Student: A leucine sits midway along a strand at the binding site of our target, a peptidase S26 domain-containing protein from Actinomycetota. How does our 82-residue minibinder meet it?

Target: MSLFGIFGRVIVEGTSMQPTYNPLDWLLVHYGFFGKKYLFLRLGDVVVIEREKQPGVFYIKRIAEIALDTNGKKSYYVRSDNEAGTDSRTWGYLDESEIVANVIGRIKRN

Starting binder: SIEQTLRFQADPNTTVRLRTRLFPSPDDSYRLRIRIYRNEDGRPAPTPLQTKNVNFPREVNIIIADFKVPDEGGDFVLVLRQ

Backbone model:
Amino acid sequence: MSLFGIFGRVIVEGTSMQPTYNPLDWLLVHYGFFGKKYLFLRLGDVVVIEREKQPGVFYIKRIAEIALDTNGKKSYYVRSDNEAGTDSRTWGYLDESEIVANVIGRIKRN
Amino acid sequence: SIEQTLRFQADPNTTVRLRTRLFPSPDDSYRLRIRIYRNEDGRPAPTPLQTKNVNFPREVNIIIADFKVPDEGGDFVLVLRQ
Repeated sequence: MSLFGIFGRVIVEGTSMQPTYNPLDWLLVHYGFFGKKYLFLRLGDVVVIEREKQPGVFYIKRIAEIALDTNGKKSYYVRSDNEAGTDSRTWGYLDESEIVANVIGRIKRN
Repeated sequence: SIEQTLRFQADPNTTVRLRTRLFPSPDDSYRLRIRIYRNEDGRPAPTPLQTKNVNFPREVNIIIADFKVPDEGGDFVLVLRQ
């Protein structure tokens, strides 16, 4: 509901985005507006995910595919950079509403 | 224009989800015509069972089309034209 929530910070937990991001790295992220998401997502972008089945649980993954159905609905196939991580190989395609932010870059390395 | 074809078999009264990778284009968006035909002796039948026209943005690289297979099932051809 507020324009003040456009950008934020997340701290990496876990190893699923190694070697790109390590545990305790601080990432700058970009969110949408007013419960709507105005994110310009491209193949290869790193994103923050909140799955509909797991509210309050957040993941960081990379977009590997952007799919469009014949009704104009987008969906996203995401991958961990670490091949051992859990991603769309298990979850399938994610709905557009499950992408909550894109990662701009690392602010602080730990 | 670029045309792709995919022949497939399907059981009757199922929904087949057809997923196809698109060719890149220099345009900001692509126009796509999707048709599904019965396969008659290695050729698409004269009249398609399903036609859809979709515009999609450059960042999309996968098209998903659902096809409700008729009562008889059998052999079909997907034709994509960009």

Tutor: That is target Leu68. Binder residues Asn61, Ile62 and Ile64 run alongside it, forming backbone hydrogen bonds with target Ile66, Leu68 and Thr70, as neighbouring strands do in a sheet. All structures and effects on binding here are computed, not measured.

Student: In the first trial, does the binder mutation K52S weaken or strengthen binding?

Tutor: Neither; predicted binding is steady. Lysine and serine both rest against target Thr70, so the long, charged side chain seems dispensable. The starting design remains the running best.

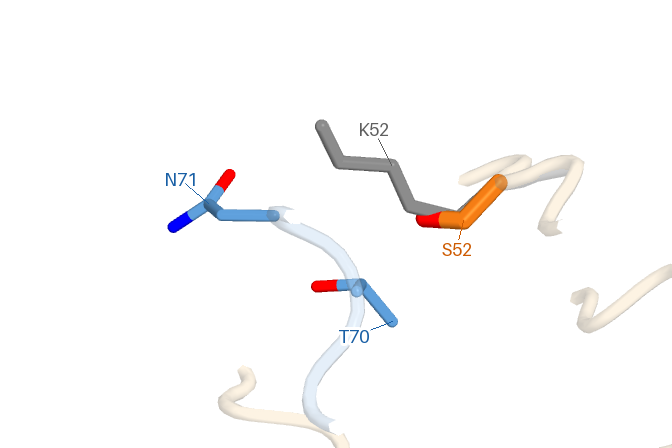
K52S beside target Thr70 and Asn71, with the old side chain gray, the new one orange and target residues blue. Here and below, any dashes link polar atoms that lie close in one sampled model; the discussion ignores those that don't recur across predictions.

Student: How is binding affected by N61R?

Tutor: Very negatively, in the prediction. Binder Asn61, in a loop, touches target Leu43 and hydrogen-bonds to the backbone of target Ile66 through both its backbone and its side chain. With arginine, no reliable complex emerges, perhaps because it is too long to replace that short amide. Asn61 stays.

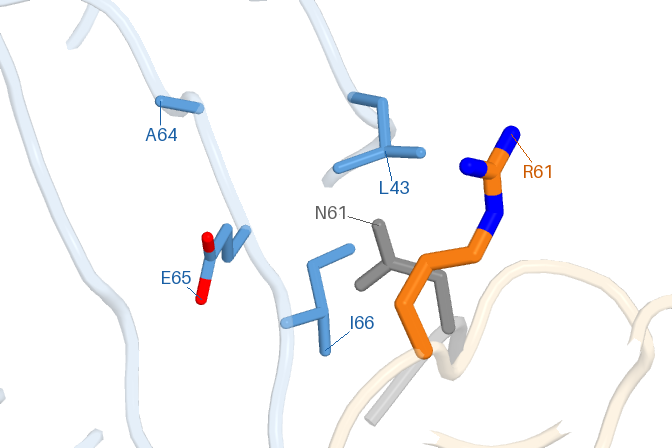
N61R with target Leu43, Ala64, Glu65 and Ile66.

Student: Does V60H reduce binding?

Tutor: Yes, it sharply reduces predicted binding. Binder Val60 nestles against target Ile66, Ala67 and Leu68, while the histidine variant cannot be placed with confidence. A larger, more polar ring probably fits this hydrophobic patch poorly, and valine is kept.

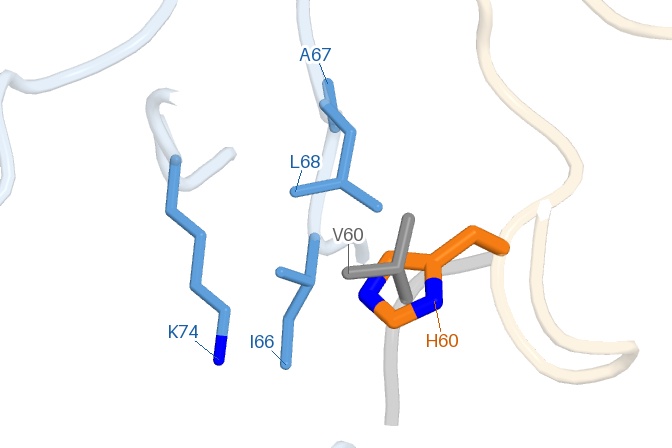
V60H with target Ile66, Ala67, Leu68 and Lys74.

Student: With A65H, would the binder hold on more firmly?

Tutor: No, it is expected to hold about as firmly as before. Binder Ala65 only grazes target Thr70, whereas histidine lies against it and adds a hydrogen bond. That bond may merely replace one with water. The mutation is not carried forward.

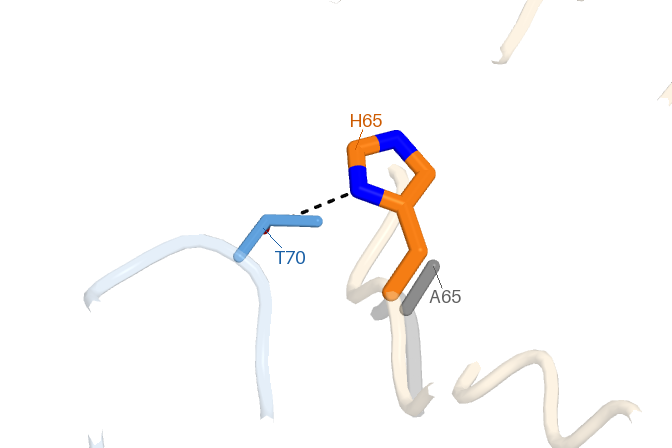
A65H beside target Thr70.

Student: What's the effect of R19W?

Tutor: Neutral, as modelled. Both side chains lean on target Tyr93. Elsewhere, binder Asn61 gains a hydrogen bond to target Glu65, and binder Val60 loses contact with target Ala67. These shifts may cancel, and Arg19 stays.

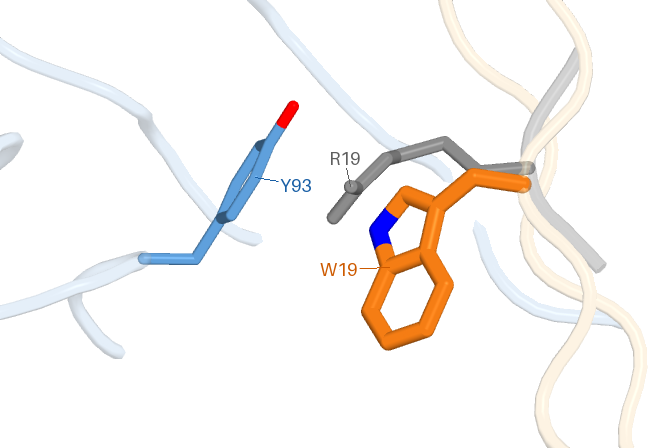
R19W beside target Tyr93.

Student: Does I63V strengthen binding or weaken it?

Tutor: Neither, by the prediction. Binder Ile63 presses against target Leu68, which the shorter valine hardly reaches, so this contact appears to tolerate some loosening. The starting design is still the running best.

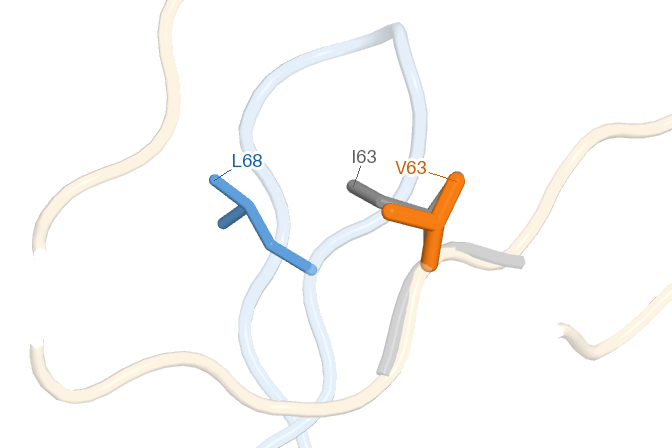
I63V beside target Leu68.

Student: How does I64F affect binding?

Tutor: Positively, as computed. Binder Ile64 contacts target Ala67 and Asp69 and pairs its backbone with Leu68 and Thr70. Phenylalanine keeps all of that and also reaches target Tyr93, although binder Arg19 loses its packing there. The ring plausibly covers more surface without disturbing the paired strands. This becomes the running best.

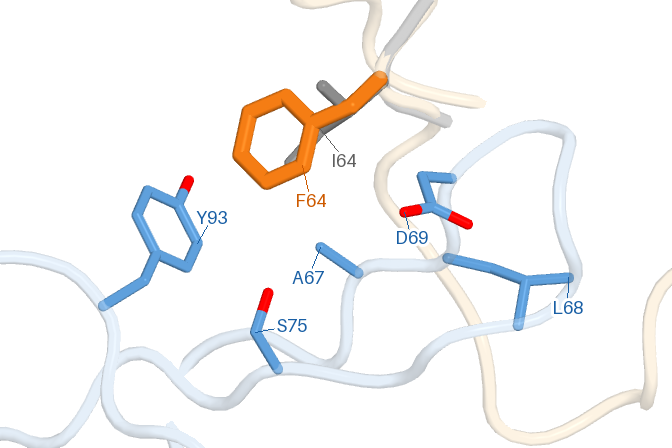
I64F with target Ala67, Leu68, Asp69, Ser75 and Tyr93.

Student: On that background, does Y37F reduce binding?

Tutor: No, predicted binding holds. Neither ring at binder position 37 makes a lasting contact with the target, which may be why removing the hydroxyl matters little. Tyr37 is retained.

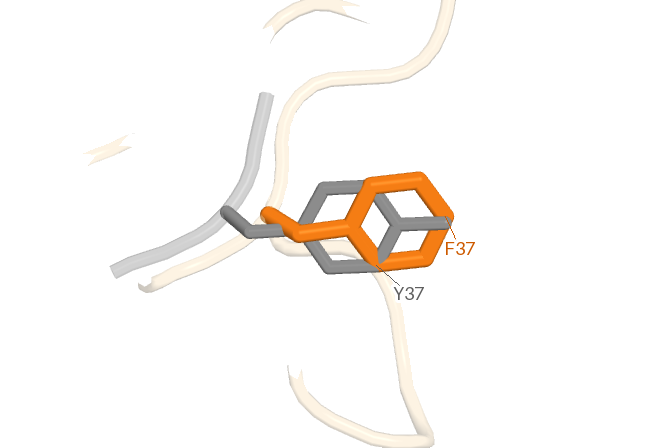
Y37F, with no target residue close enough to be drawn.

Student: Would V60L give the binder a firmer hold?

Tutor: No, its predicted hold is far weaker. Valine fits against target Ile66, Ala67 and Leu68, but leucine yields no dependable arrangement. Since histidine fares badly too, and leucine is still hydrophobic, the position seems to need valine's compact, branched shape. Val60 stays.

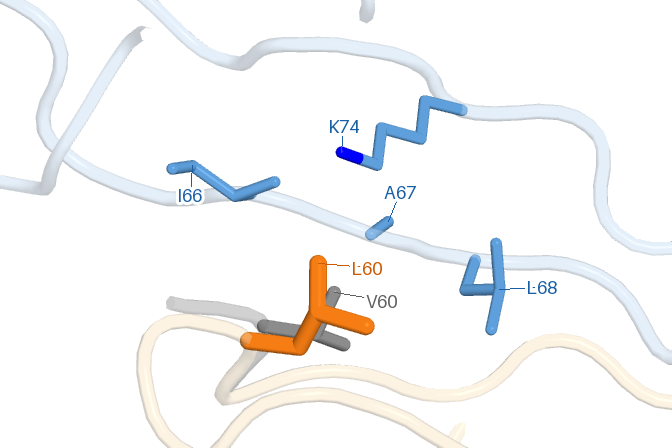
V60L with target Ile66, Ala67, Leu68 and Lys74.

Student: Briefly, what's the effect of F64G?

Tutor: Strongly negative, in the prediction. Glycine removes the ring that meets target Ala67, Asp69 and Tyr93, and the binder's placement becomes uncertain. Its flexibility may also loosen the strand that pairs with target Leu68 and Thr70. The running best keeps Phe64.

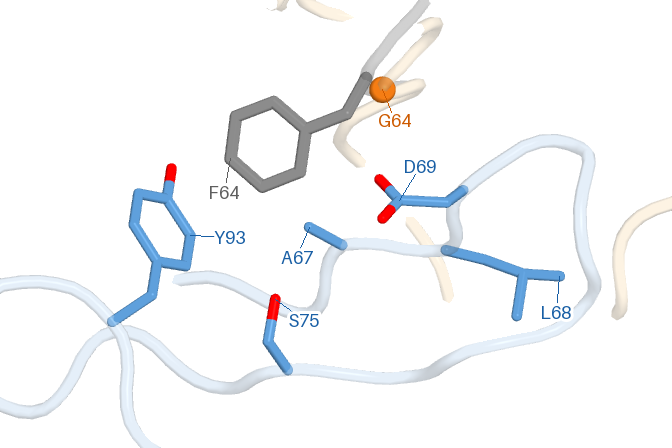
F64G with target Ala67, Leu68, Asp69, Ser75 and Tyr93.

Student: Does F56Y weaken or strengthen binding?

Tutor: It strengthens predicted binding. Both rings only brush target Leu68, and binder Val60 loses its contact with target Ala67, so the contacts don't explain the gain. Tyr56 joins Phe64 in the running best.

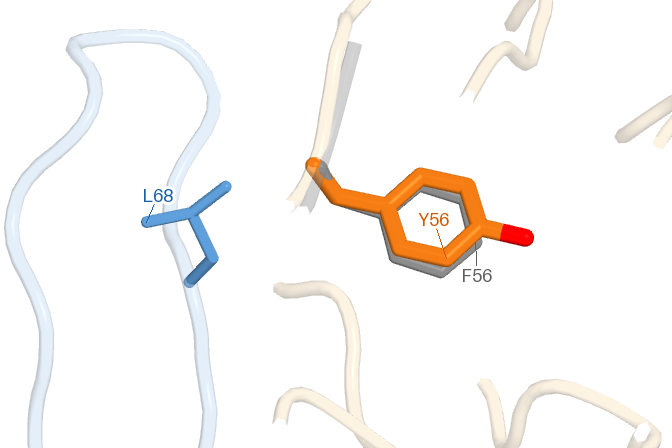
F56Y beside target Leu68.

Student: How is binding affected by E59L?

Tutor: Negatively, as modelled. Binder Glu59 lies against target Ile66 and forms a salt bridge with target Lys74. Leucine gives up both and touches target Arg42 instead. Binder Val60 and Ile63 gain contacts with target Ala67 and Leu68 respectively, but these apparently cannot make up for what glutamate provides. Glu59 stays.

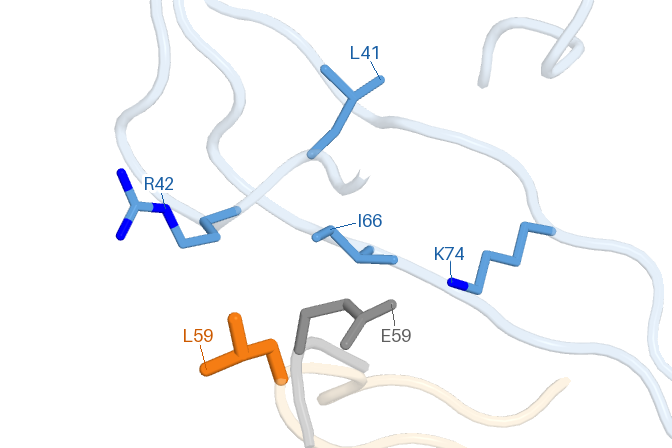
E59L with target Leu41, Arg42, Ile66 and Lys74.

Student: Does Y56V reduce binding?

Tutor: No, it increases predicted binding. Where tyrosine skims target Leu68, valine sits snugly against it, and binder Ile63 regains its contact there too. Valine suits strands and may let both side chains close around the leucine. Smallness alone is an unlikely explanation, because tyrosine outranks the smaller phenylalanine. The running best now carries Val56 and Phe64.

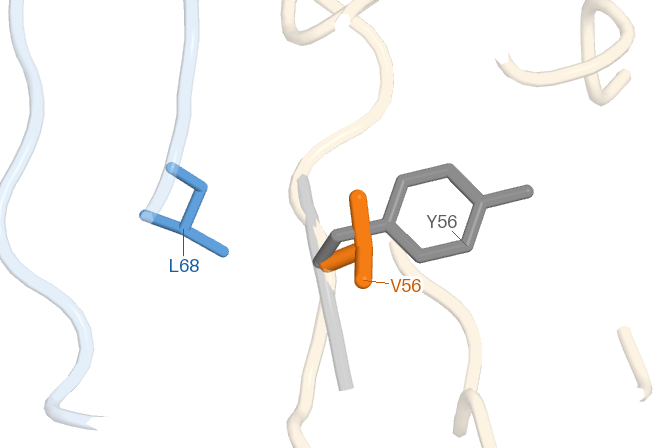
Y56V beside target Leu68.

Student: With N61P, would the binder hold on more firmly?

Tutor: No, far less firmly, according to the prediction. Asparagine's contacts with target Leu43 and Ile66 give way to a complex too uncertain to interpret. Proline lacks both a backbone NH and a side-chain amide, so it probably cannot reproduce the hydrogen bonds to Ile66. The arginine trial suggests that an ordinary backbone isn't enough either. Asn61 remains.

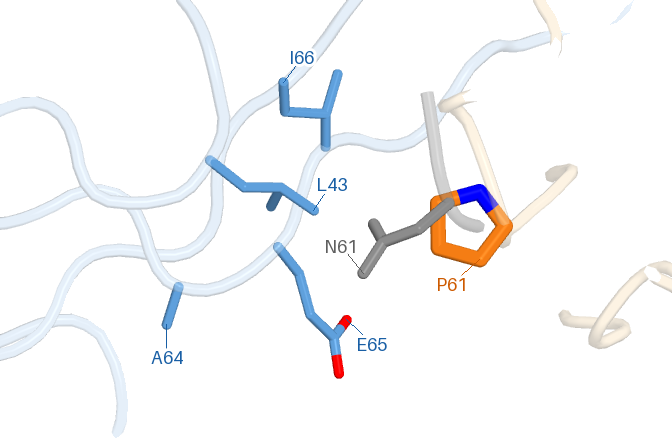
N61P with target Leu43, Ala64, Glu65 and Ile66.

Student: What's the effect of K52Q?

Tutor: Neutral, as computed. Glutamine keeps lysine's contact with target Thr70 and adds a hydrogen bond to it. As with A65H, an extra bond to this threonine brings no evident benefit, and Lys52 stays.

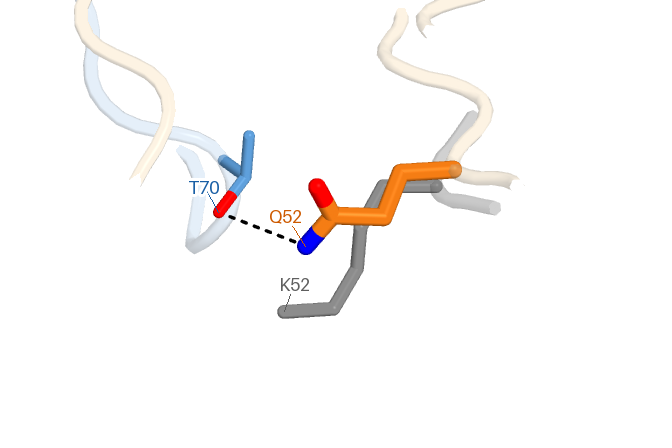
K52Q beside target Thr70.

Student: Does I62V weaken or strengthen binding?

Tutor: Neither; modelled binding is steady. Valine preserves isoleucine's contacts with target Glu65 and Ala67 and its backbone hydrogen bonds with Ile66 and Leu68. The extra carbon seems unnecessary, and the running best is unchanged.

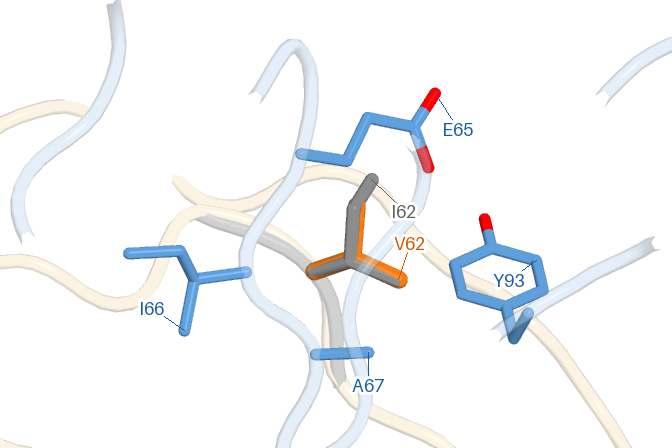
I62V with target Glu65, Ile66, Ala67 and Tyr93.

Student: Which design ranks highest overall?

Tutor: The one that differs from the start by F56V and I64F. Its predicted binding is far better than the starting design's, and its interface is modelled with confidence.

Final binder: SIEQTLRFQADPNTTVRLRTRLFPSPDDSYRLRIRIYRNEDGRPAPTPLQTKNVNVPREVNIIFADFKVPDEGGDFVLVLRQ

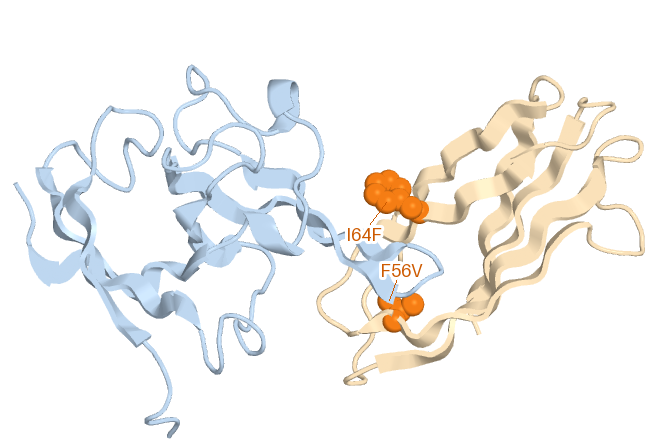
The final complex, with the target pale blue, the binder pale orange and the changed side chains, Val56 and Phe64, as orange spheres.

Student: So what does this target want from a binder?

Tutor: The predictions favor a backbone that pairs with target Ile66 and Leu68 through binder positions 61, 62 and 64, surrounded by well-fitted hydrophobic side chains. That means phenylalanine at 64, reaching target Tyr93, and valine at 56 and 60, gathering around target Leu68 with binder Val54 and Ile63. Either isoleucine or valine serves at 62 or 63.

Among polar residues, they favor asparagine at 61, bonding to the target backbone, and glutamate at 59, facing target Lys74. Binder Arg19 and Arg21 also form salt bridges with target Glu65 in the final model, though no trial isolates the value of those bridges.

Extra hydrogen bonds to target Thr70 offer little predicted gain. The mutations to avoid are those that put a larger residue at 60, arginine or proline at 61, glycine at 64, or leucine in place of the charge at 59.